Shaping a nanobody against a DUF6894 family protein from Bosea

The surface covered by the binder lay on a DUF6894 family protein from an unclassified Bosea. It comprised one face of a helix, the strands beside it and adjoining loops, with nonpolar patches bordered by mostly acidic side chains. All structures described here, and all gains, losses and neutral effects, were computed rather than measured.

The target sequence, possibly one domain of the protein, was: MARFFIDSSDGETPFLDEEGLDLPDPEAARRAALAGLPDMAADRIPNGDRREFVVRVRDHDGRSLYCATMVLTGGWCTDGQDPAEHVFSPRPR

The starting nanobody was: EVQLVESGGGVVQPGGSLRLSCVASRIGYSLIIAAWYRQTPGNQRDWLATILFDGITSYADSVKGRFTVSRDNAKNTVYLQMNSLRPEDTALYYCRDRLLNYWGQGTLVTVSS

Predicted complex (target, then binder):
């Protein structure tokens, strides 16, 4: 068991964990932090074309051990420009 | 917006048992890091127990062996089973999402002497 601190941000108000959690290893902390990202996104989805969701795991010395960012980026496509083309186009010959 | 709702509080004799529930209002909300706290008048909220989405638990020394935290992910509900209750366990009990920092309104537990 060691103490880890899991911070979060939904792009508006960050939450800094000042209490910490006693967890068996940093992978347990990483899994919990990552599992929270979908819930953060579900709370904020219809708010603009750009949103950044961040989770961060720190140790008892304040060192950042793991960080993850999930980004929503949207935009109206312009003439001749389709940023999604790579994803939805047939594979080139 | 997510709301956490505690229930199951009430009046119980010393040595008795109660089971508190915490349910989230939004369908699909996972409550990844759930924790229970309690508060008496004039004091800060005291941490009691934590349960992660994958079942990892931890307990404050003051409640080890008497309180058990558990979860039912199918019902999106977290529980606090309180056994061998004592008058000093009388408090307002809160559920919290420790990751997103949501708090419930609290449920009152009174252990009558």
């Amino acid at each position: 068991m060691a103490r880890f601190f899991i911070d979060s941000s939904d792009g508006e108000t960050p939450f800094l964990d000042e209490e910490g959690l006693d967890l068996p290893d940093p992978e347990a902390a990483r899994r919990a932090a990552l599992a929270g990202l979908p819930d953060m996104a579900a709370d904020r989805i219809p708010n603009g074309d750009r949103r950044e969701f961040v989770v961060r795991v720190r140790d008892h010395d304040g060192r950042s051990l793991y960080c993850a960012t999930m980004v929503l980026t949207g935009g109206w496509c312009t003439d001749g420009q389709d940023p999604a083309e790579h994803v939805f186009s047939p594979r080139p010959r | 917006e997510v709301q956490l709702v505690e229930s199951g509080g009430g009046v119980v004799q010393p040595g008795g048992s109660l089971r508190l529930s915490c349910v989230a209002s939004r369908i699909g909300y996972s409550l990844i890091i759930a924790a229970w706290y309690r508060q008496t008048p004039g004091n800060q909220r005291d941490w009691l127990a934590t349960i992660l989405f994958d079942g990892i638990t931890s307990y404050a020394d003051s409640v080890k062996g008497r309180f058990t935290v558990s979860r039912d992910n199918a019902k999106n509900t977290v529980y606090l089973q309180m056994n061998s209750l004592r008058p000093e366990d009388t408090a307002l009990y809160y559920c919290r999402d420790r990751l997103l920092n949501y708090w419930g309104q609290g449920t009152l537990v009174t252990v009558s002497s």

Residues are numbered sequentially along each chain, not by an antibody scheme. Each mutant was made from the best design so far and compared with it. Changes were always in the binder, whose three binding loops are called CDR1, CDR2 and CDR3.

The first mutant had glutamate in place of Asp54, a CDR2 residue that formed a salt bridge with the target's Arg31. Predicted binding was about the same, and the starting design was retained. Glutamate kept the bridge, suggesting that either acid could reach, although the binder's neighbouring Leu52 and Phe53 lost some packing.

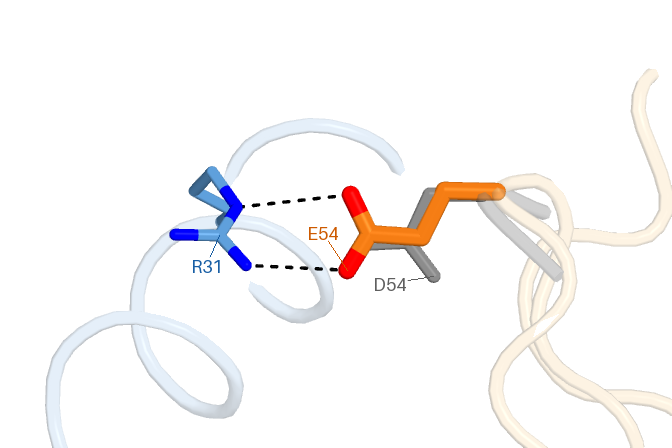
Glutamate in place of Asp54 near the target's Arg31, with the old side chain gray, the new one orange and the target's residues blue. Only one of the repeated predictions is pictured each time, with dashes for its possible hydrogen bonds; the discussion ignores those that don't recur across predictions.

In CDR3, tryptophan was put in place of Leu100, which lay against Asp39 and Met40 of the target helix. The mutant was predicted to bind more tightly and became the best design so far. Tryptophan touched the target's Ser8, Ser9, Gly36, Leu37, Met40 and Val55, and the binder's Ser30 and Tyr102 gained hydrogen bonds. The broad indole ring probably filled space between helix and strands that leucine had left empty.

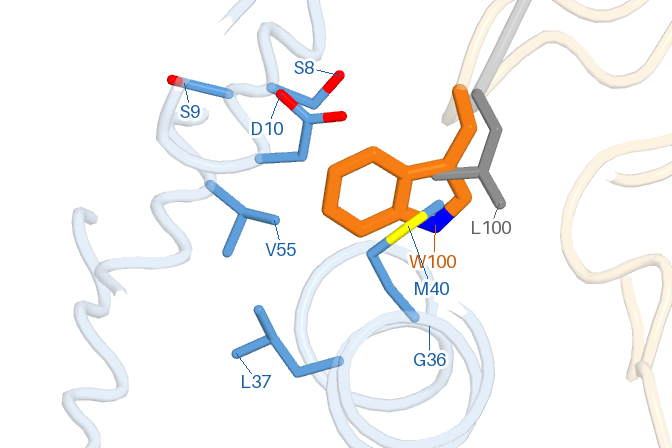
Tryptophan in place of Leu100, with the target's Ser8, Ser9, Gly36, Leu37, Met40 and Val55.

Lysine was tried in place of Arg98. This CDR3 arginine paired with the target's Asp17, hydrogen-bonded to the backbone of Gly20 and rested on Leu21. The calculation disfavored the change, which was dropped. Lysine kept the backbone bond but paired with the target's Glu19 instead and left Leu21. Positive charge alone was apparently insufficient: arginine's longer side chain and flat guanidinium group can serve several partners at once.

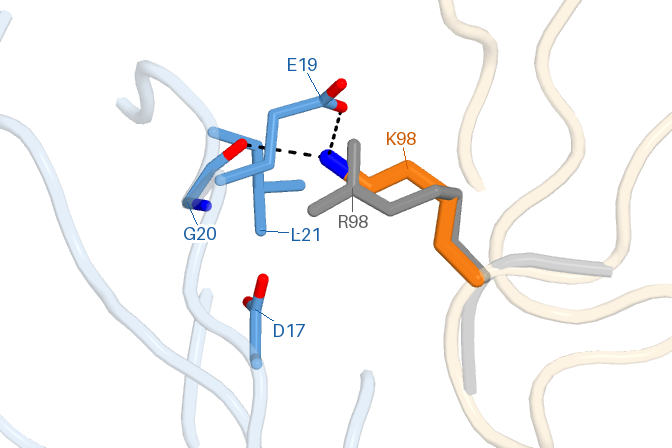
Lysine in place of Arg98, with the target's Asp17, Glu19, Gly20 and Leu21.

One mutant combined isoleucine in place of Thr50 with asparagine in place of Leu99. Thr50, in CDR2, only grazed the target's Leu21, while Leu99, in CDR3, packed on Gly36 and made a backbone hydrogen bond to the target's Ser8. The modelled interface deteriorated sharply, and neither change was kept. Ile50 gained packing on Leu21, but Asn99 lost the hydrogen bond and scarcely reached Gly36. Loosening of CDR3 was a plausible cause, though the pair did not isolate either change.

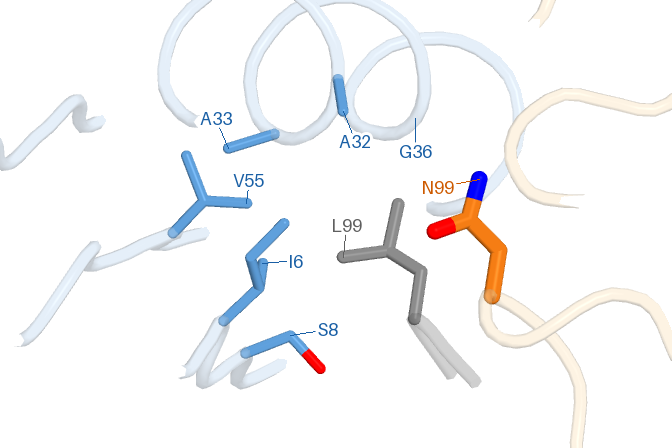
Asparagine in place of Leu99, with target residues including Ile6, Ser8, Gly36 and Val55.

Next came leucine in place of Ile33, a CDR1 residue touching the target's Leu21 and Ala32. This mutant was predicted to bind much more weakly and was discarded. Leucine touched the same residues, but the binder's Ser30 lost a hydrogen bond, and its Leu52 and Trp100 lost some packing. Isoleucine branches closer to the backbone and may have supported the loops better, although the contacts hardly explained so large an effect.

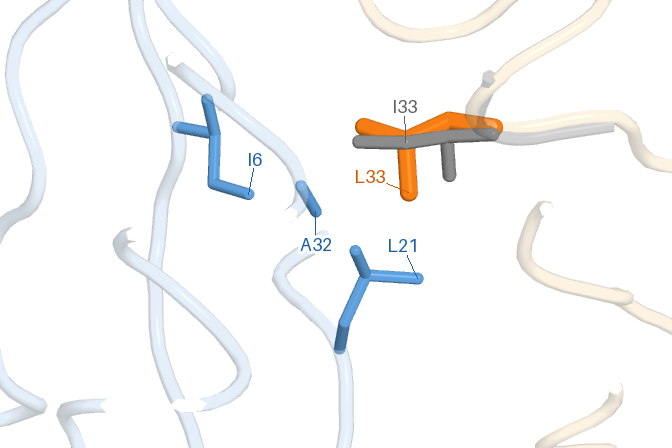
Leucine in place of Ile33, with the target's Ile6, Leu21 and Ala32.

Serine was then placed in CDR1 in place of Ile32, which packed on Ala32, Ala35 and Gly36 of the target helix. The change was predicted to stabilize the complex and was carried forward alongside Trp100. Serine still touched Ala35 and hydrogen-bonded to the backbone of the target's Ala32. The binder's Ser30 gained a backbone partner in Ala35, while its Ile33 and Leu99 reached the target's Ile6 and Val55, respectively. Alanine and glycine leave a helix backbone exposed, and a smaller residue probably let the binder settle closer to it.

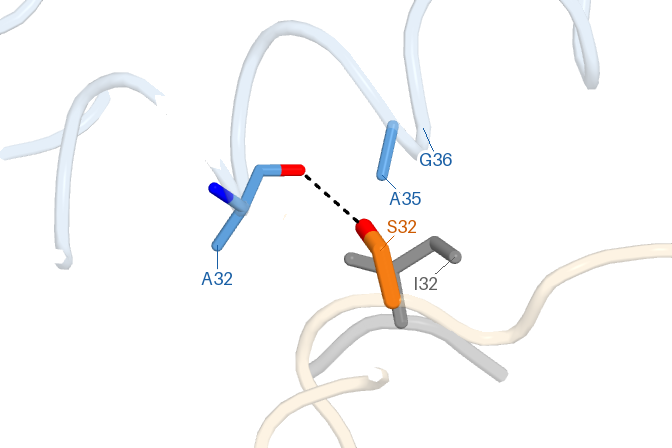
Serine in place of Ile32, with the target's Ala32, Ala35 and Gly36.

Aspartate in place of Gly55 altered a CDR2 position with no persistent target contact. The model was essentially indifferent, and glycine stayed. Aspartate found no steady partner either, so its charge presumably had little to act on.

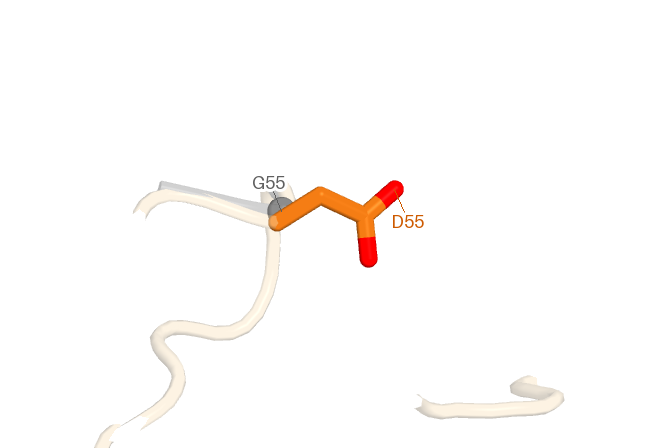
Aspartate in place of Gly55, with no target residue close enough to be drawn.

Threonine was tested in place of Gly28, which barely brushed the target's Asp39 from CDR1. Predicted binding hardly moved, and the change was not adopted. Threonine's contact was just as marginal, as might be expected at the rim of an interface.

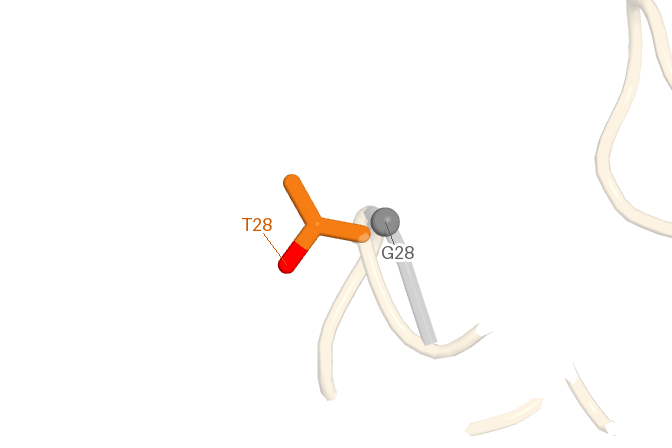
Threonine in place of Gly28, with no target residue close enough to be drawn.

Another mutant had methionine in place of both Ser32 and Ile56. Ser32 touched the target's Ala35 and bonded to its Ala32 backbone, and Ile56, in CDR2, packed on the target's Pro24. By the model, the mutant was less likely to bind, and it was set aside. Met56 preserved the Pro24 contact. Met32 packed on Ala35 and Gly36 without serine's hydrogen bond, and the binder's Arg26 and Ser30 also lost bonds to the helix backbone. Bulk at position 32 may have pushed CDR1 away, but an effect of Met56 could not be excluded.

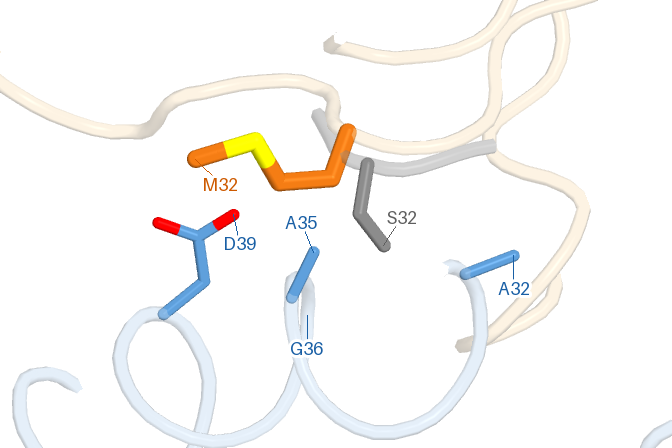
Methionine in place of Ser32, with the target's Ala32, Ala35, Gly36 and Asp39.

Glutamate was introduced in place of Asn101, a CDR3 residue lying against the target's Phe15. The calculation showed no clear preference, so asparagine remained. Glutamate lay against the same ring, suggesting that this contact depended little on charge.

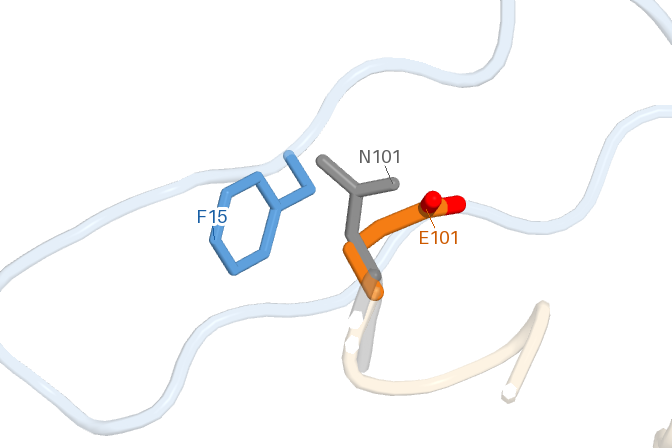
Glutamate in place of Asn101, with the target's Phe15.

In CDR1, aspartate was put in place of Tyr29, which packed on the target's Asp39. The complex was predicted to be about as stable as before, and tyrosine was retained. The change brought two negative charges together, and the binder's Ser30 and Arg98 lost contacts. Why this cost so little was unclear from the contacts.

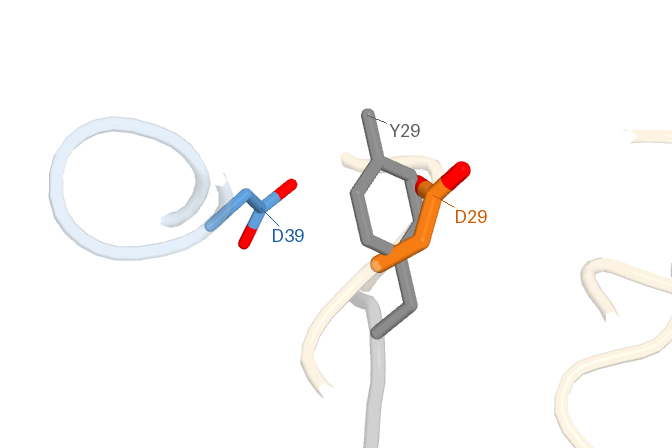
Aspartate in place of Tyr29, with the target's Asp39.

Tyrosine was tried in place of Arg26. This CDR1 arginine formed a salt bridge with the target's Asp43, touched Ala42 and hydrogen-bonded to the backbone of Asp39. Expected binding was little changed, and arginine stayed. Tyrosine kept only the bond to Asp39, while the backbone of the binder's Glu1 picked up Asp43. The bridge may have been worth little, or the new bond may have offset its loss.

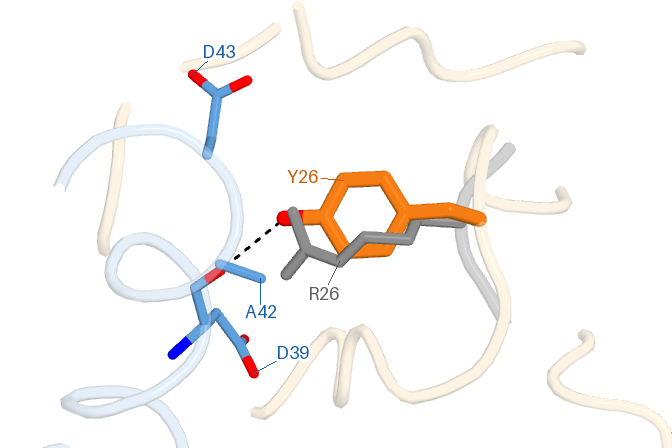
Tyrosine in place of Arg26, with the target's Asp39, Ala42 and Asp43.

Methionine was substituted in place of Leu99, which by now packed on the target's Ser8, Gly36 and Val55 besides bonding to Ser8 through its backbone. The modelled interface deteriorated, and leucine was kept. Methionine preserved the bond and reached the target's Ala33 and Leu37, but the binder's Trp100 lost Gly36 and its Ser30 lost the bond to Ala35. The longer, unbranched chain seemed to fit at its neighbours' expense.

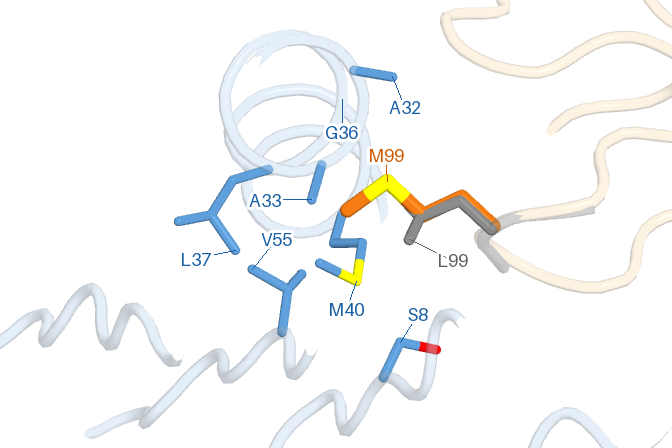
Methionine in place of Leu99, with target residues including Ser8, Ala33, Gly36, Leu37 and Val55.

Phenylalanine in place of Ser32 altered the residue that touched the target's Ala35 and bonded to its Ala32 backbone. The calculation strongly disfavored this mutant, and it was dropped. The ring packed on the target's Ala35, Gly36 and Asp39, but serine's bond vanished, as did helix contacts from the binder's Arg26, Tyr29 and Ser30. This single change supported the inference that bulk here wedged CDR1 off the helix.

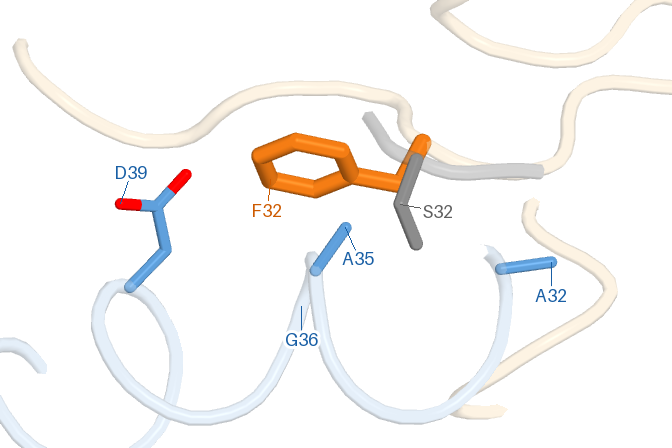
Phenylalanine in place of Ser32, with the target's Ala32, Ala35, Gly36 and Asp39.

Glutamate was then tested in place of Leu99, the residue nestled among the target's Ser8, Gly36 and Val55. Weaker binding was predicted, so the change was not carried forward. The backbone bond to Ser8 survived, but glutamate packed only on the target's Ala33, and the binder's Trp100 again lost Gly36. A carboxylate is costly to strip of water and probably suited this largely nonpolar site poorly.

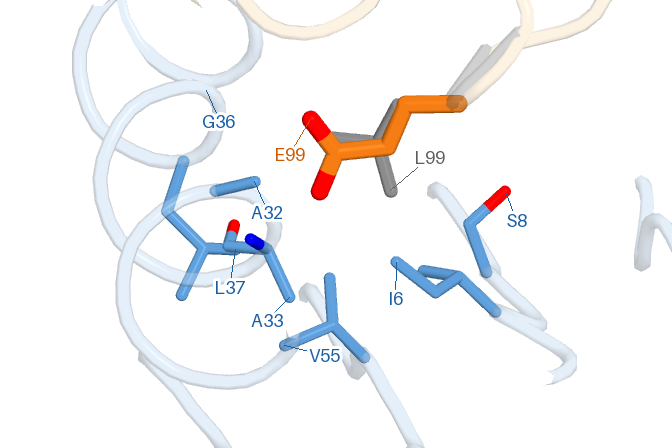
Glutamate in place of Leu99, with target residues including Ser8, Ala33, Gly36 and Val55.

Alanine in place of Leu99 shortened the side chain that touched the target's Ser8, Gly36 and Val55. This mutant was far less likely to bind, by the model, and was discarded. No reliable binding arrangement emerged, so its contacts could not be read. Taken together, the variants at position 99 suggested a site that needed filling by a nonpolar group of leucine's size and shape.

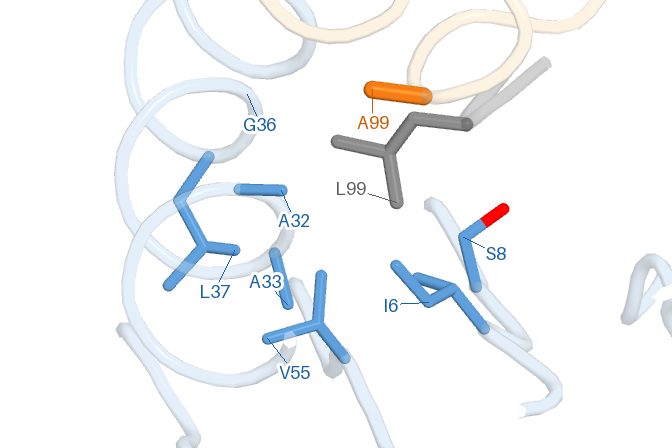
Alanine in place of Leu99, with target residues including Ile6, Ser8, Gly36 and Val55.

Alanine in place of Thr50 was combined with isoleucine in place of Tyr102. Thr50 barely reached the target's Leu21, and Tyr102, in CDR3, packed on the target's Met40 and hydrogen-bonded to Asp43. The modelled interface improved, and this mutant became the best design so far. Ile102 only skimmed Met40, but Ala50 and the binder's framework Trp47 now packed on Leu21, which its Ile33 and Arg98 had left. The binder's Ser58 also bonded to the backbone of the target's Asp22. Repacking around Leu21 may have helped, but neither change was tested alone.

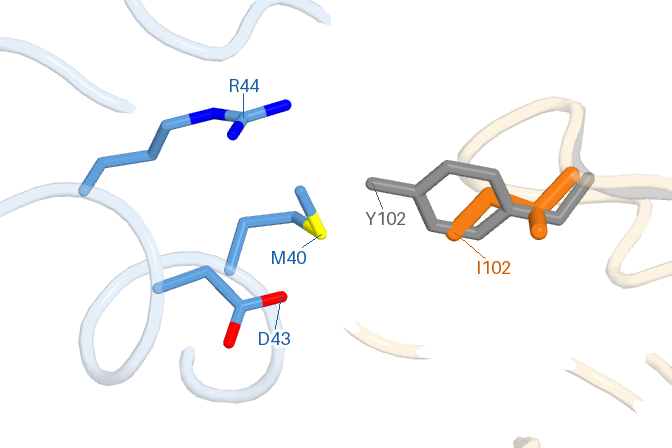
Isoleucine in place of Tyr102, with the target's Met40, Asp43 and Arg44.

Histidine in place of Tyr29 was paired with tryptophan in place of Phe53. Tyr29 rested on the target's Asp39, and Phe53, in CDR2, covered the target's Arg31, Ala32 and Ala35. Predicted binding stayed about level, and neither change was adopted. His29 kept the Asp39 contact, whereas Trp53 touched only Ala35. Extra packing by the binder's Arg98 and Trp100 perhaps balanced this loss and that of two hydrogen bonds elsewhere.

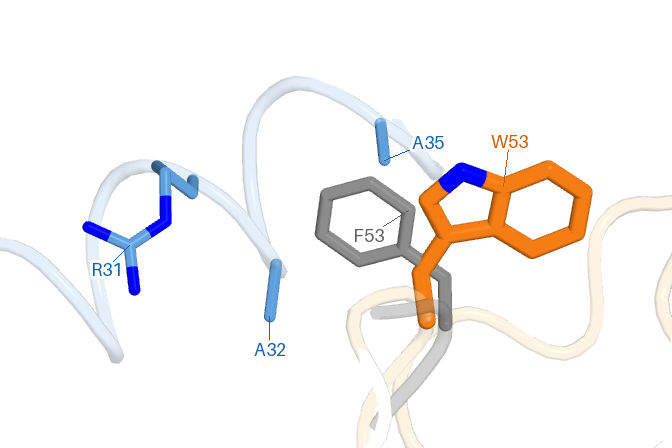
Tryptophan in place of Phe53, with the target's Arg31, Ala32 and Ala35.

Proline was put in place of Ser32, which still touched the target's Ala35 and bonded to its Ala32 backbone. The calculation rated the two about equally, and serine was retained. Proline packed on the target's Gly36 and made no such bond. Compactness therefore seemed to matter more at this position than the hydroxyl group.

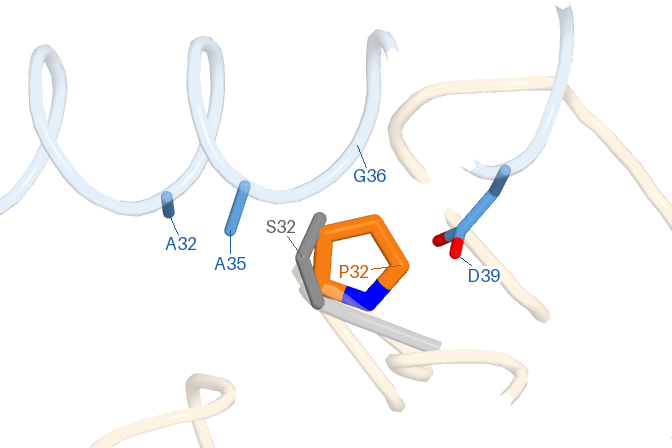
Proline in place of Ser32, with the target's Ala32, Ala35, Gly36 and Asp39.

The best design overall carried serine in place of Ile32, alanine in place of Thr50, tryptophan in place of Leu100 and isoleucine in place of Tyr102. It was predicted to bind much more tightly than the starting nanobody, with a confidently modelled interface.

Its sequence was: EVQLVESGGGVVQPGGSLRLSCVASRIGYSLSIAAWYRQTPGNQRDWLAAILFDGITSYADSVKGRFTVSRDNAKNTVYLQMNSLRPEDTALYYCRDRLWNIWGQGTLVTVSS

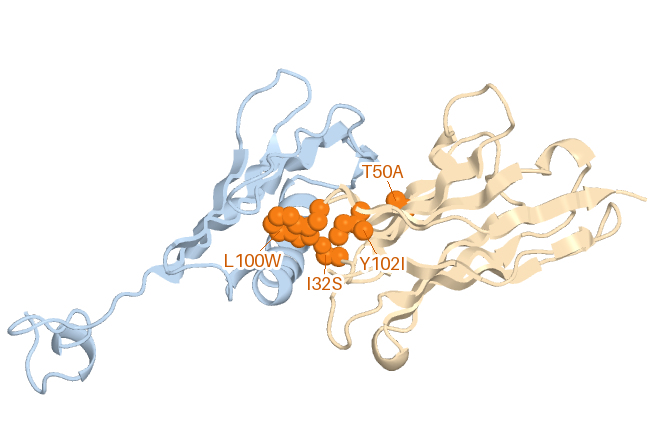
The whole final complex, with the target pale blue, the binder pale orange and the side chains that differ from the start as orange spheres.

Against this target, the predictions favored a binder that filled the space between helix and strands with leucine at position 99 and tryptophan at 100. They favored a compact residue, serine or proline, at binder position 32 against the target's Ala32, Ala35 and Gly36, with isoleucine beside it at 33. Arginine at binder position 98 suited the target's acidic loop around Asp17, and Ala50, near the target's Leu21, was favored together with Ile102. Binder positions 26, 28, 29, 53, 54, 55 and 101 tolerated the changes tried, without predicted gain. The calculations argued against bulk at 32, against a shorter, polar or unbranched side chain at 99, and against assuming that lysine could stand in for arginine at 98, or leucine for isoleucine at 33.